# Fitting an antibody to a DUF493 domain

The surface this antibody Fv covers is made of a short helix, the loop after it and the strand that follows, on a DUF493 domain-containing protein from Bacteroidota. All structures and binding outcomes here come from computation rather than measurement.

Target: METDTTEERLTRLLENQQWPLRYMFKFIVPNRDGNVDKVNQLMPSNGKLSYKHTPNLQYVSITCVAQMHSAEEIVGITSRVVAIPGAMAL

Starting binder: VH: QVQLQESGGGLVQPRGSLKLSCAASGFTFSKYSMNWVRQAPGKGLEWVARIENKADSYATYYADSVRDRFTISRDDSQSMLYLQMNNLKTEDTGIYYCVRVMGGYIFDYWGQGTTLTVSS VL: DIQLTQSPSSLAVSAGEKVTMNCKSSQNLSDEDGDSNRLAWYRQKPGQSPKLLIYWALIRKSGVPDRFTGSGSGTDFTLTISSVQAEDLAVYYCKQSRDLPTFGGGTKLEIK

Predicted starting complex, target first:
């Protein structure tokens, strides 16, 4: 039995939510190839952004807290970020 | 690709009024907070005003130097940003830039600027 | 208001040299809960509008050459150009956004 995709898992978790809601995006990306900026360009423009490096500076954790208006918005953003090589949604 | 084009600058007498416009293209304008930044001749950069998007209720903020004289506004259906400037002073002279905001506070794209000259 | 002081006010170097310029803030620019310092660097070439180089003190904007590096935290920040090119002739500004935005006075870089 194959595991669900990130998109499928998020869709199930968000099916019965009341909207709008305040959602926390959290991603880990390799700190190369402009990945941090690629992720940030996909976030809601007025989201509250922060980041932390791993101790060896090879990865960055990006957090964005924003008011979201549908599961489709959240899933769409998440799907585009995880398409970045080495990126993971948390 | 992101483009921001300012217009409406010109020569105005002190205490006069002028409205600047900024046409945006290449992105979903309604999702972004927008700003005006100015630069006096031969001087540095000065933030002027901000307008948030609909999700933040179009909240506005102004530098003290322009408060009560300038009004920032937007028309999301036409992808336009505006700056109404009243009671102009010679110190308002400069180039005015339309600026897009990423992440709530990062000025990631700037227009070419439009020049305002306030002179007797 | 948060004041930003840039140094030096100007400098001239030969192409290929390393350049370091500084921005000092009157207040700590770090986020309360994270590593994010709300400090950005902009380049303004003669006759052009500013362009974003670095944000969060450390993060290079997409399309900016690798020779540009940001460093520092808290109140002391540095922009480094590892091997200056002729096209780097510009004024460089730092900007904070921990509060309503303010800019430094700029550092003018000339290339010989």
């Amino acid at each position: 039995m194959e595991t669900d995709t990130t998109e499928e898992r998020l869709t199930r978790l968000l099916e019965n939510q009341q909207w709008p809601l305040r959602y926390m995006f959290k991603f880990i990306v390799p700190n190369r190839d402009g990945n941090v900026d690629k992720v940030n360009q996909l976030m809601p423009s007025n989201g509250k952004l922060s980041y932390k490096h791993t101790p060896n500076l090879q990865y960055v954790s990006i957090t964005c807290v924003a008011q979201m208006h549908s599961a489709e918005e959240i899933v769409g953003i998440t799907s585009r970020v995880v398409a970045i090589p080495g990126a993971m949604a948390l | 690709q992101v483009q921001l084009q300012e217009s409406g600058g010109g020569l105005v007498q002190p205490r006069g009024s002028l409205k600047l416009s900024c046409a945006a293209s290449g992105f979903t304008f309604s999702k972004y907070s927008m700003n005006w930044v100015r630069q006096a001749p031969g001087k540095g950069l000065e933030w002027v005003a901000r307008i948030e998007n609909k999700a933040d209720s179009y909240a506005t903020y102004y530098a003290d130097s322009v408060r009560d004289r300038f009004t920032i506004s937007r028309d999301d259906s036409q992808s336009m940003l505006y700056l109404q400037m009243n009671n102009l002073k010679t110190e308002d002279t400069g180039i005015y830039y339309c600026v897009r905001v990423m992440g709530g506070y990062i000025f990631d794209y700037w227009g070419q600027g439009t020049t305002l000259t306030v002179s007797s | 208001d948060i004041q930003l002081t840039q140094s030096p006010s100007s400098l001239a170097v030969s192409a290929g040299e390393k350049v370091t310029m500084n921005c000092k803030s009157s207040q700590n620019l770090s986020d309360e809960d994270g590593d994010s310092n709300r400090l950005a660097w902009y380049r303004q070439k003669p006759g052009q509008s500013p362009k974003l180089l670095i944000y969060w003190a450390l993060i290079r904007k997409s399309g900016v050459p690798d020779r540009f590096t940001g460093s520092g935290s808290g109140t002391d920040f540095t922009l480094t150009i590892s091997s200056v090119q002729a096209e780097d002739l510009a004024v460089y500004y730092c900007k904070q956004s921990r509060d309503l935005p303010t800019f430094g006075g700029g550092t003018k870089l000339e290339i010989k």

Numbering runs sequentially along each chain. Binder residues are marked heavy or light, and other numbered residues are the target's. Each mutant is made from, and compared with, the baseline: the best design so far.

## 1. CDR-L2

How is the light Trp56 to Met mutant predicted to fare against the baseline?

Result: About equally. Methionine keeps tryptophan's packing on Leu49 and Tyr51 and its backbone hydrogen bond to Tyr51, but loses Val36 and Asn40. Light Ile59 gains contact with Tyr51, perhaps compensating. The starting design remains the baseline.

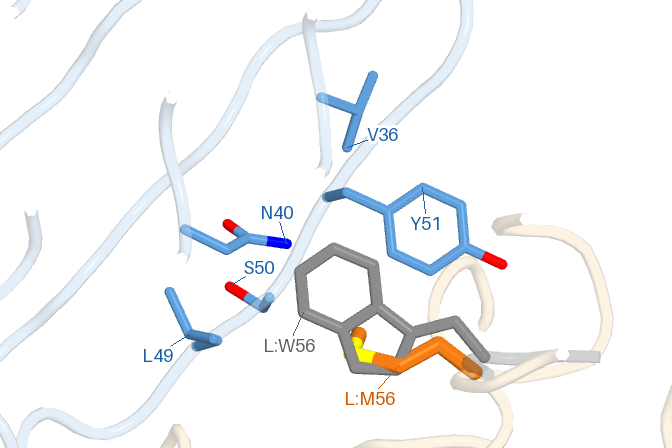
Light Trp56 to Met near Val36, Asn40, Leu49 and Tyr51, with the old side chain gray, the new one orange and target residues blue. Throughout, dashed lines are the polar contacts of just the one model drawn; the text follows the consensus of the predictions, so the two can differ.

## 2. CDR-L1

Imagine changing only light Gly34 to Ile. How would predicted affinity compare?

Result: Much lower. Glycine only grazes Tyr51 and Lys52, and the mutant has no reliable pose. A branched side chain may crowd the strand or distort a turn that needs glycine.

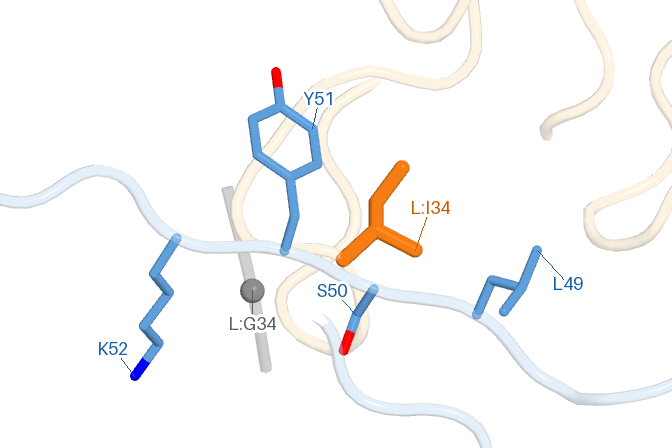
Light Gly34 to Ile, laid onto the baseline's pose beside Leu49 through Lys52.

## 3. CDR-H3 and CDR-L1

Is the binder predicted to bind better with heavy Gly103 to Ala and light Asp35 to Glu?

Result: No, about the same. Alanine packs on Ser45 and Leu49, which glycine only brushes. The longer glutamate, however, loses aspartate's backbone-to-backbone hydrogen bond with Tyr51 and its packing on Lys52. The effects may cancel, and neither mutation is kept.

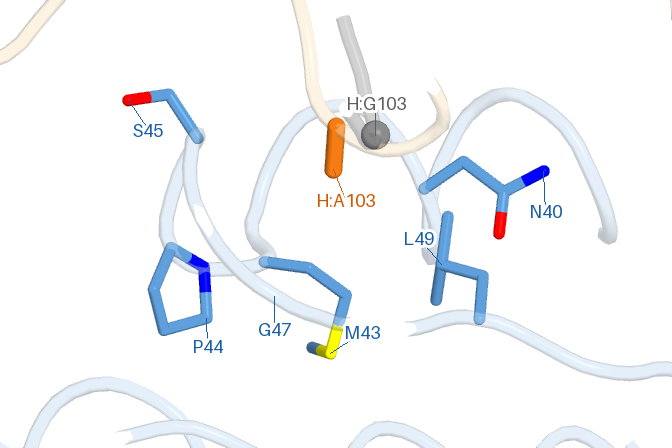
Heavy Gly103 to Ala near Ser45, Gly47 and Leu49.

## 4. CDR-H3

Would the heavy Tyr105 to Asn mutant be expected to bind better or worse than the baseline?

Result: Neither; about the same. Tyrosine scarcely reaches Leu49 and asparagine makes no lasting contact, so the ring seems to contribute little.

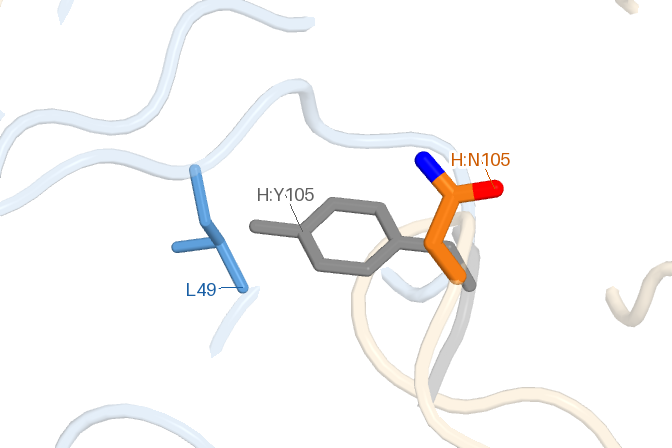
Heavy Tyr105 to Asn near Leu49.

## 5. CDR-L2

If you tried light Arg60 to Phe, what outcome for binding would you anticipate?

Result: A predicted decline. Arginine grazes Asp37, and phenylalanine grazes both Asp37 and the target's Gly34. These faint contacts explain little, though losing a positive charge near an aspartate may matter.

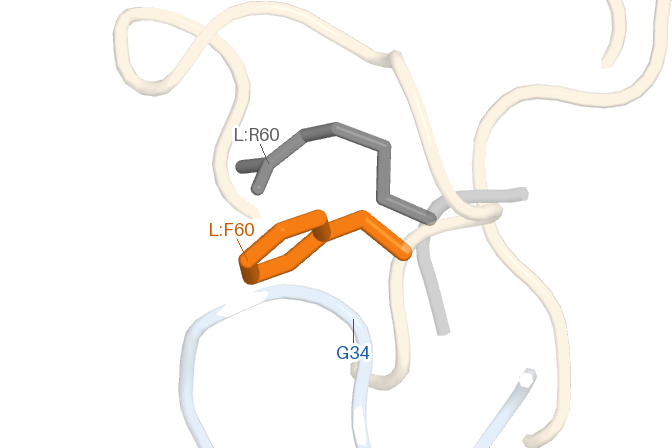
Light Arg60 to Phe near the target's Gly34.

## 6. CDR-H3 and CDR-L2

How is a mutant with heavy Gly103 to Arg and light Ser62 to Tyr predicted to fare?

Result: Worse. Arginine hydrogen-bonds to the backbone of Asn40 and Pro44 and packs on Leu49. Tyrosine lies against the target's Gly34, Asp37 and Lys38, keeping serine's backbone hydrogen bond to Asp37 but losing the side-chain one.

The pose shifts, separating heavy Tyr32 from Ser45 and light Ser36 from Tyr51. Either bulky replacement could be responsible.

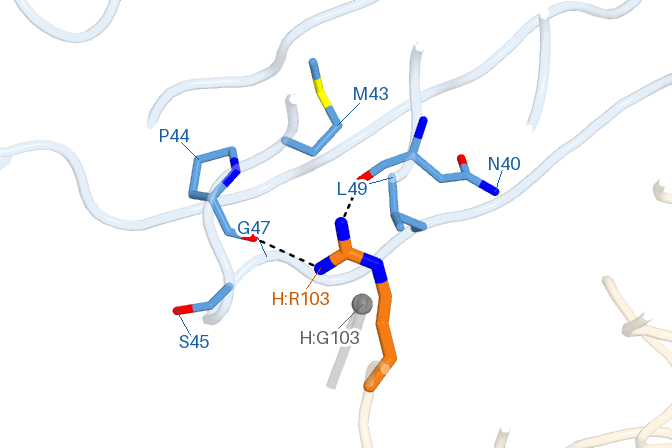
Heavy Gly103 to Arg near Asn40, Pro44, Ser45 and Leu49.

## 7. CDR-H3

Suppose the only change is heavy Tyr105 to Ser. How would predicted affinity compare?

Result: Roughly unchanged. Like asparagine, serine gives up the faint touch on Leu49 at no apparent cost.

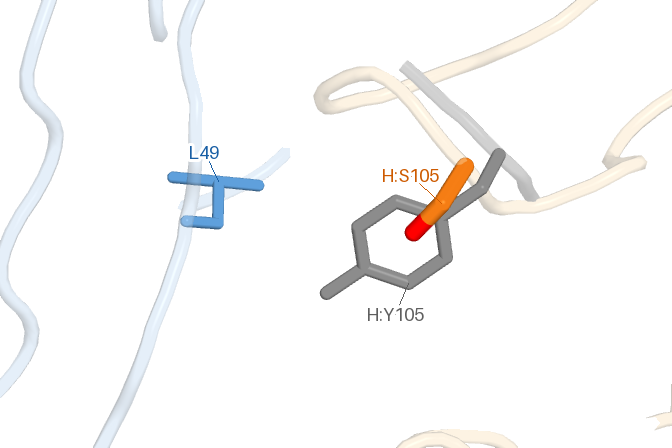
Heavy Tyr105 to Ser near Leu49.

## 8. CDR-H3 and CDR-L1

Is predicted binding better with heavy Gly104 to Leu and light Ser36 to Gly?

Result: No, worse. Leucine loses glycine's backbone-to-backbone hydrogen bond with Ser45 and only skims Asn46 and Gly47. Removing the serine side chain costs packing on Ser50 and Tyr51 and a hydrogen bond to the Tyr51 backbone. Light Trp56 also loses its hydrogen bond to Tyr51. Both loop and strand contacts suffer, so neither mutation can be singled out.

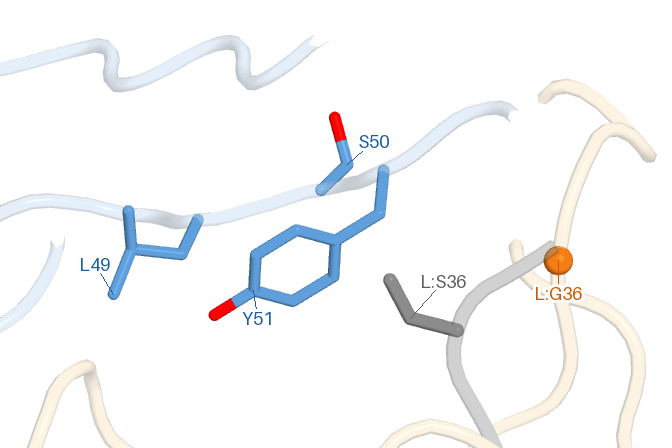
Light Ser36 to Gly beside Leu49, Ser50 and Tyr51.

## 9. CDR-L2

Would light Leu58 to Arg make predicted binding better or worse?

Result: Neither. Leucine sits just within reach of Tyr51 and His53, while the longer arginine packs on His53. Extra contact at this edge seems to add little.

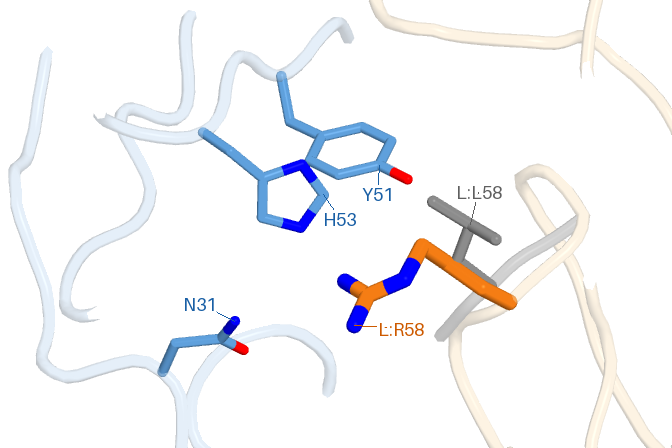
Light Leu58 to Arg near the target's Asn31, Tyr51 and His53.

## 10. CDR-H2

What would you anticipate for binding from heavy Asp56 to Leu?

Result: A predicted decline. Both side chains pack on Asn46, but only aspartate hydrogen-bonds to it. The target's amide probably prefers a polar partner to a hydrocarbon of similar shape.

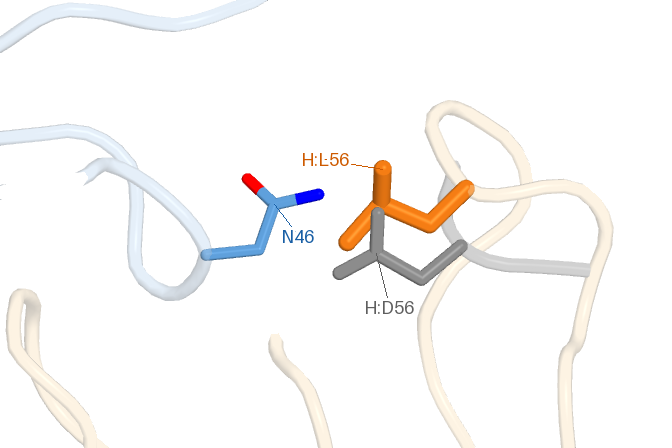
Heavy Asp56 to Leu beside Asn46.

## 11. CDR-H3

How is heavy Gly103 to Ala, on its own, predicted to fare against the baseline?

Result: Better. The added methyl group turns glancing contact into packing on Ser45 and Leu49. Backbone hydrogen bonds appear from heavy Ser33 and heavy Val101 to Ser45, and light Arg38 bonds to the Leu49 backbone, although light Trp56 leaves Val36. Alanine plausibly fills a small gap and settles CDR-H3 against the target loop.

This mutant becomes the baseline. Comparison with mutant 3 suggests that light Asp35 to Glu offsets the gain there.

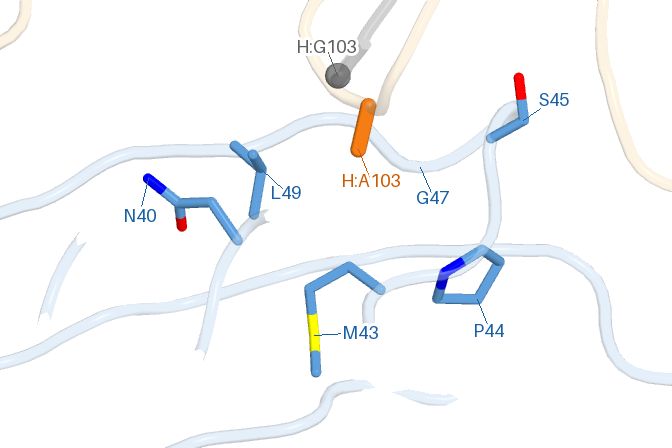
Heavy Gly103 to Ala near Pro44, Ser45, Gly47 and Leu49.

## 12. CDR-H3

Picture the new baseline with heavy Tyr105 to His. How would predicted affinity compare?

Result: Comparable. Neither ring holds a contact with the target, in keeping with this position's tolerance of asparagine and serine.

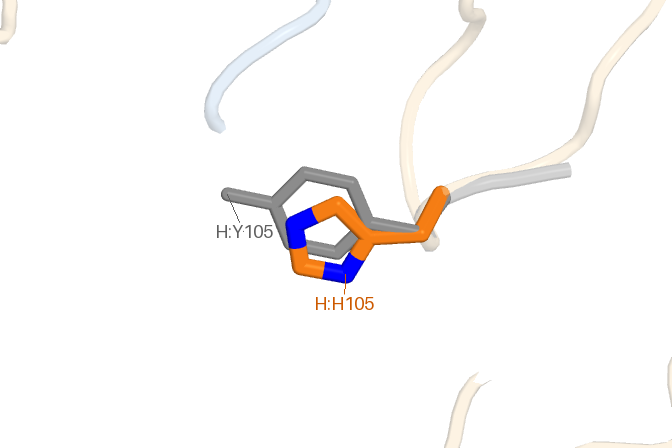
Heavy Tyr105 to His, with no target residue close enough to draw.

## 13. CDR-L2

Does light Trp56 to Ile give better predicted binding?

Result: No, about the same. Tryptophan now packs on Leu49, Ser50 and Tyr51, with a backbone hydrogen bond to Tyr51. Isoleucine keeps only the Tyr51 packing, and heavy Ser33 and heavy Val101 lose their bonds to Ser45. The contacts do not explain why these losses are tolerated.

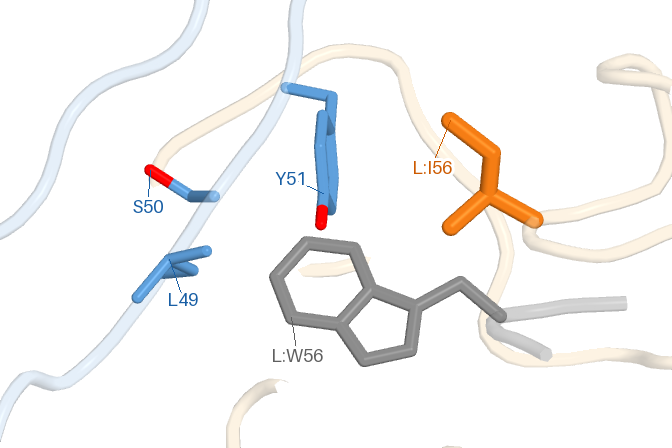
Light Trp56 to Ile beside Leu49, Ser50 and Tyr51.

## 14. CDR-H1 and CDR-L1

Would a mutant with heavy Ser33 to Thr and light Asp31 to Asn be expected to bind better or worse?

Result: Neither. Threonine preserves the hydrogen bond to Ser45, which uses the binder's backbone. Aspartate brushes Leu49 and Ser50, and asparagine only Ser50. Both mutations are conservative, and neither is kept.

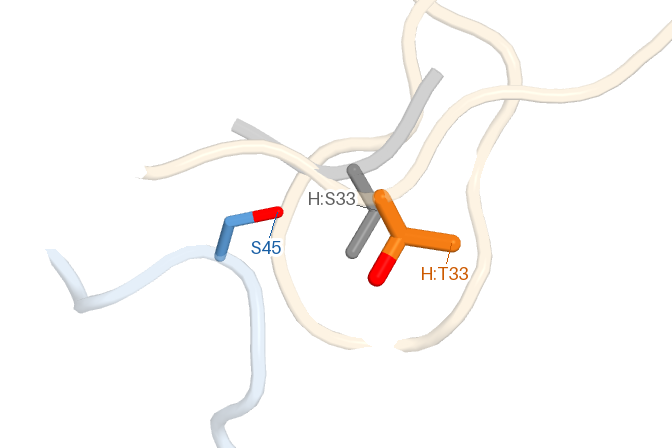
Heavy Ser33 to Thr beside Ser45.

## 15. CDR-H3 and CDR-L1

If you tried heavy Ala103 to Asn with light Asp33 to Gln, what would you anticipate?

Result: A decline in predicted binding. Asparagine packs on Leu49 but no longer on Ser45. Heavy Ser33 and heavy Val101 lose their bonds to Ser45, though heavy Lys31 gains one. Glutamine gives up aspartate's slight touch on Lys52, along with its negative charge. Crowding at the loop or weaker attraction to the lysine could each contribute.

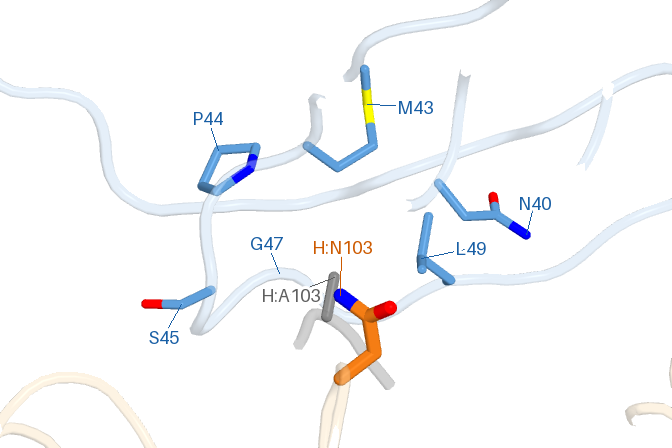
Heavy Ala103 to Asn near Ser45, Gly47 and Leu49.

## 16. CDR-H2 and CDR-L3

How is a mutant with heavy Ser57 to Asn and light Leu100 to Pro predicted to fare?

Result: Better. Neither position contacts the target consistently, before or after, and light Arg38 loses its bond to the Leu49 backbone, so contacts do not account for the gain. Proline may stiffen CDR-L3, but neither mutation is tested alone. Both pass into the new baseline.

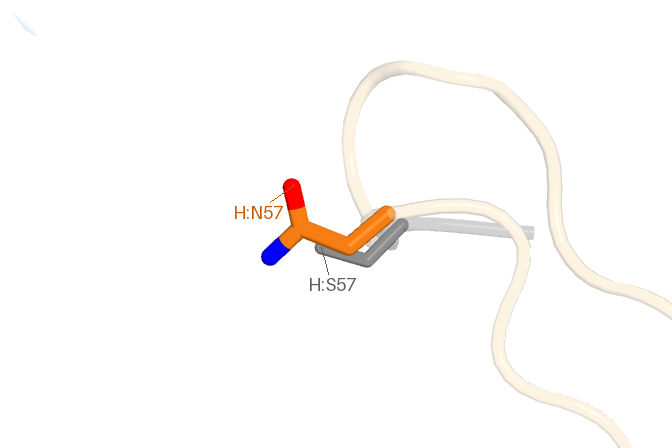
Heavy Ser57 to Asn, with no target residue near enough to show.

## 17. CDR-H3 and CDR-L1

Imagine combining heavy Gly104 to Glu with light Asp35 to Gly. How would predicted affinity compare?

Result: Much lower. In the baseline, heavy Gly104 pairs backbone to backbone with Gly47, while light Asp35 packs on Lys52 and hydrogen-bonds to the His53 backbone. The mutant has no dependable pose. Glutamate may not fit so close to the loop, and glycine removes a side chain that holds the strand; either or both could be the cause.

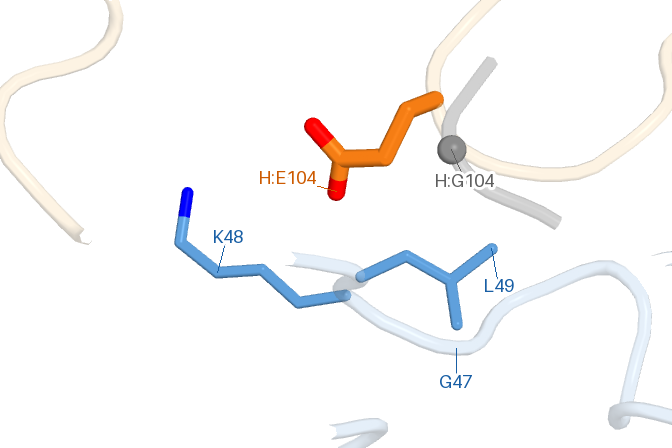
Heavy Gly104 to Glu near Gly47, Lys48 and Leu49.

## 18. CDR-L2

Is the current baseline predicted to bind better with light Trp56 to Met?

Result: Yes, better, and the mutation is kept. Both side chains pack on Leu49 and Tyr51, so the contacts alone give no reason. Unlike in mutant 1, tryptophan has no packing on Val36 or Asn40 left to lose, and flexible methionine may fit the remaining patch more easily. A neutral mutation can evidently behave differently in a new background.

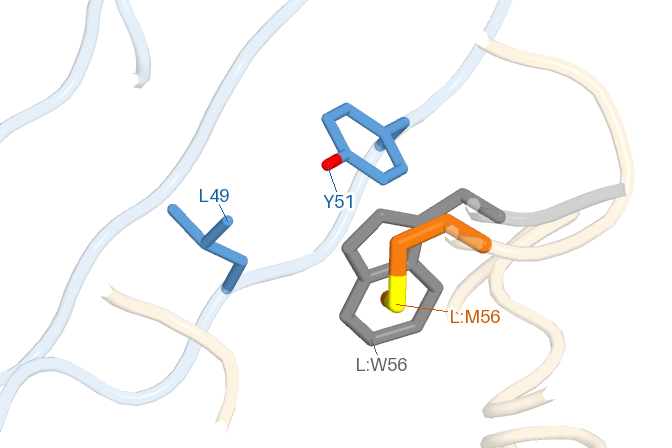
Light Trp56 to Met beside Leu49 and Tyr51.

## What this target wants

The best design overall carries heavy Ser57 to Asn, heavy Gly103 to Ala, light Trp56 to Met and light Leu100 to Pro. It is predicted to bind far better than the start, with a confidently modelled interface.

Final binder: VH: QVQLQESGGGLVQPRGSLKLSCAASGFTFSKYSMNWVRQAPGKGLEWVARIENKADNYATYYADSVRDRFTISRDDSQSMLYLQMNNLKTEDTGIYYCVRVMAGYIFDYWGQGTTLTVSS VL: DIQLTQSPSSLAVSAGEKVTMNCKSSQNLSDEDGDSNRLAWYRQKPGQSPKLLIYMALIRKSGVPDRFTGSGSGTDFTLTISSVQAEDLAVYYCKQSRDPPTFGGGTKLEIK

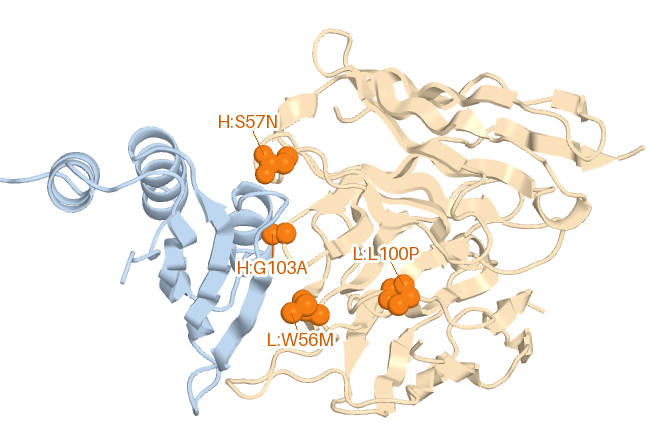
The final complex, with the target pale blue, the binder pale orange and side chains that differ from the start as orange spheres.

At the target's loop, the predictions favor small residues and hydrogen bonds. Heavy Ala103 packs on Gly47 and Leu49, heavy Gly104 pairs with the Gly47 backbone, and the backbones of heavy Ser33 and heavy Val101 hold Ser45. Asn46 prefers a polar partner such as heavy Asp56.

Along the strand, they favor short polar side chains at light Asp35 and light Ser36, bonding to the backbone of His53 and Tyr51 respectively, with hydrophobic light Met56 on Leu49 and Tyr51. On the helix, Asp37 takes a salt bridge from light Lys61 and hydrogen bonds from light Tyr55 and light Ser62, although these partners are never varied singly.

The predictions argue against a bulky replacement for light Gly34, and against hydrophobic replacements for heavy Asp56 or light Arg60. Going beyond alanine at heavy 103 or glycine at heavy 104 also looks unfavorable, though that evidence comes only from double mutants. Heavy 105 and light 58 tolerate the changes tried but show no predicted gain.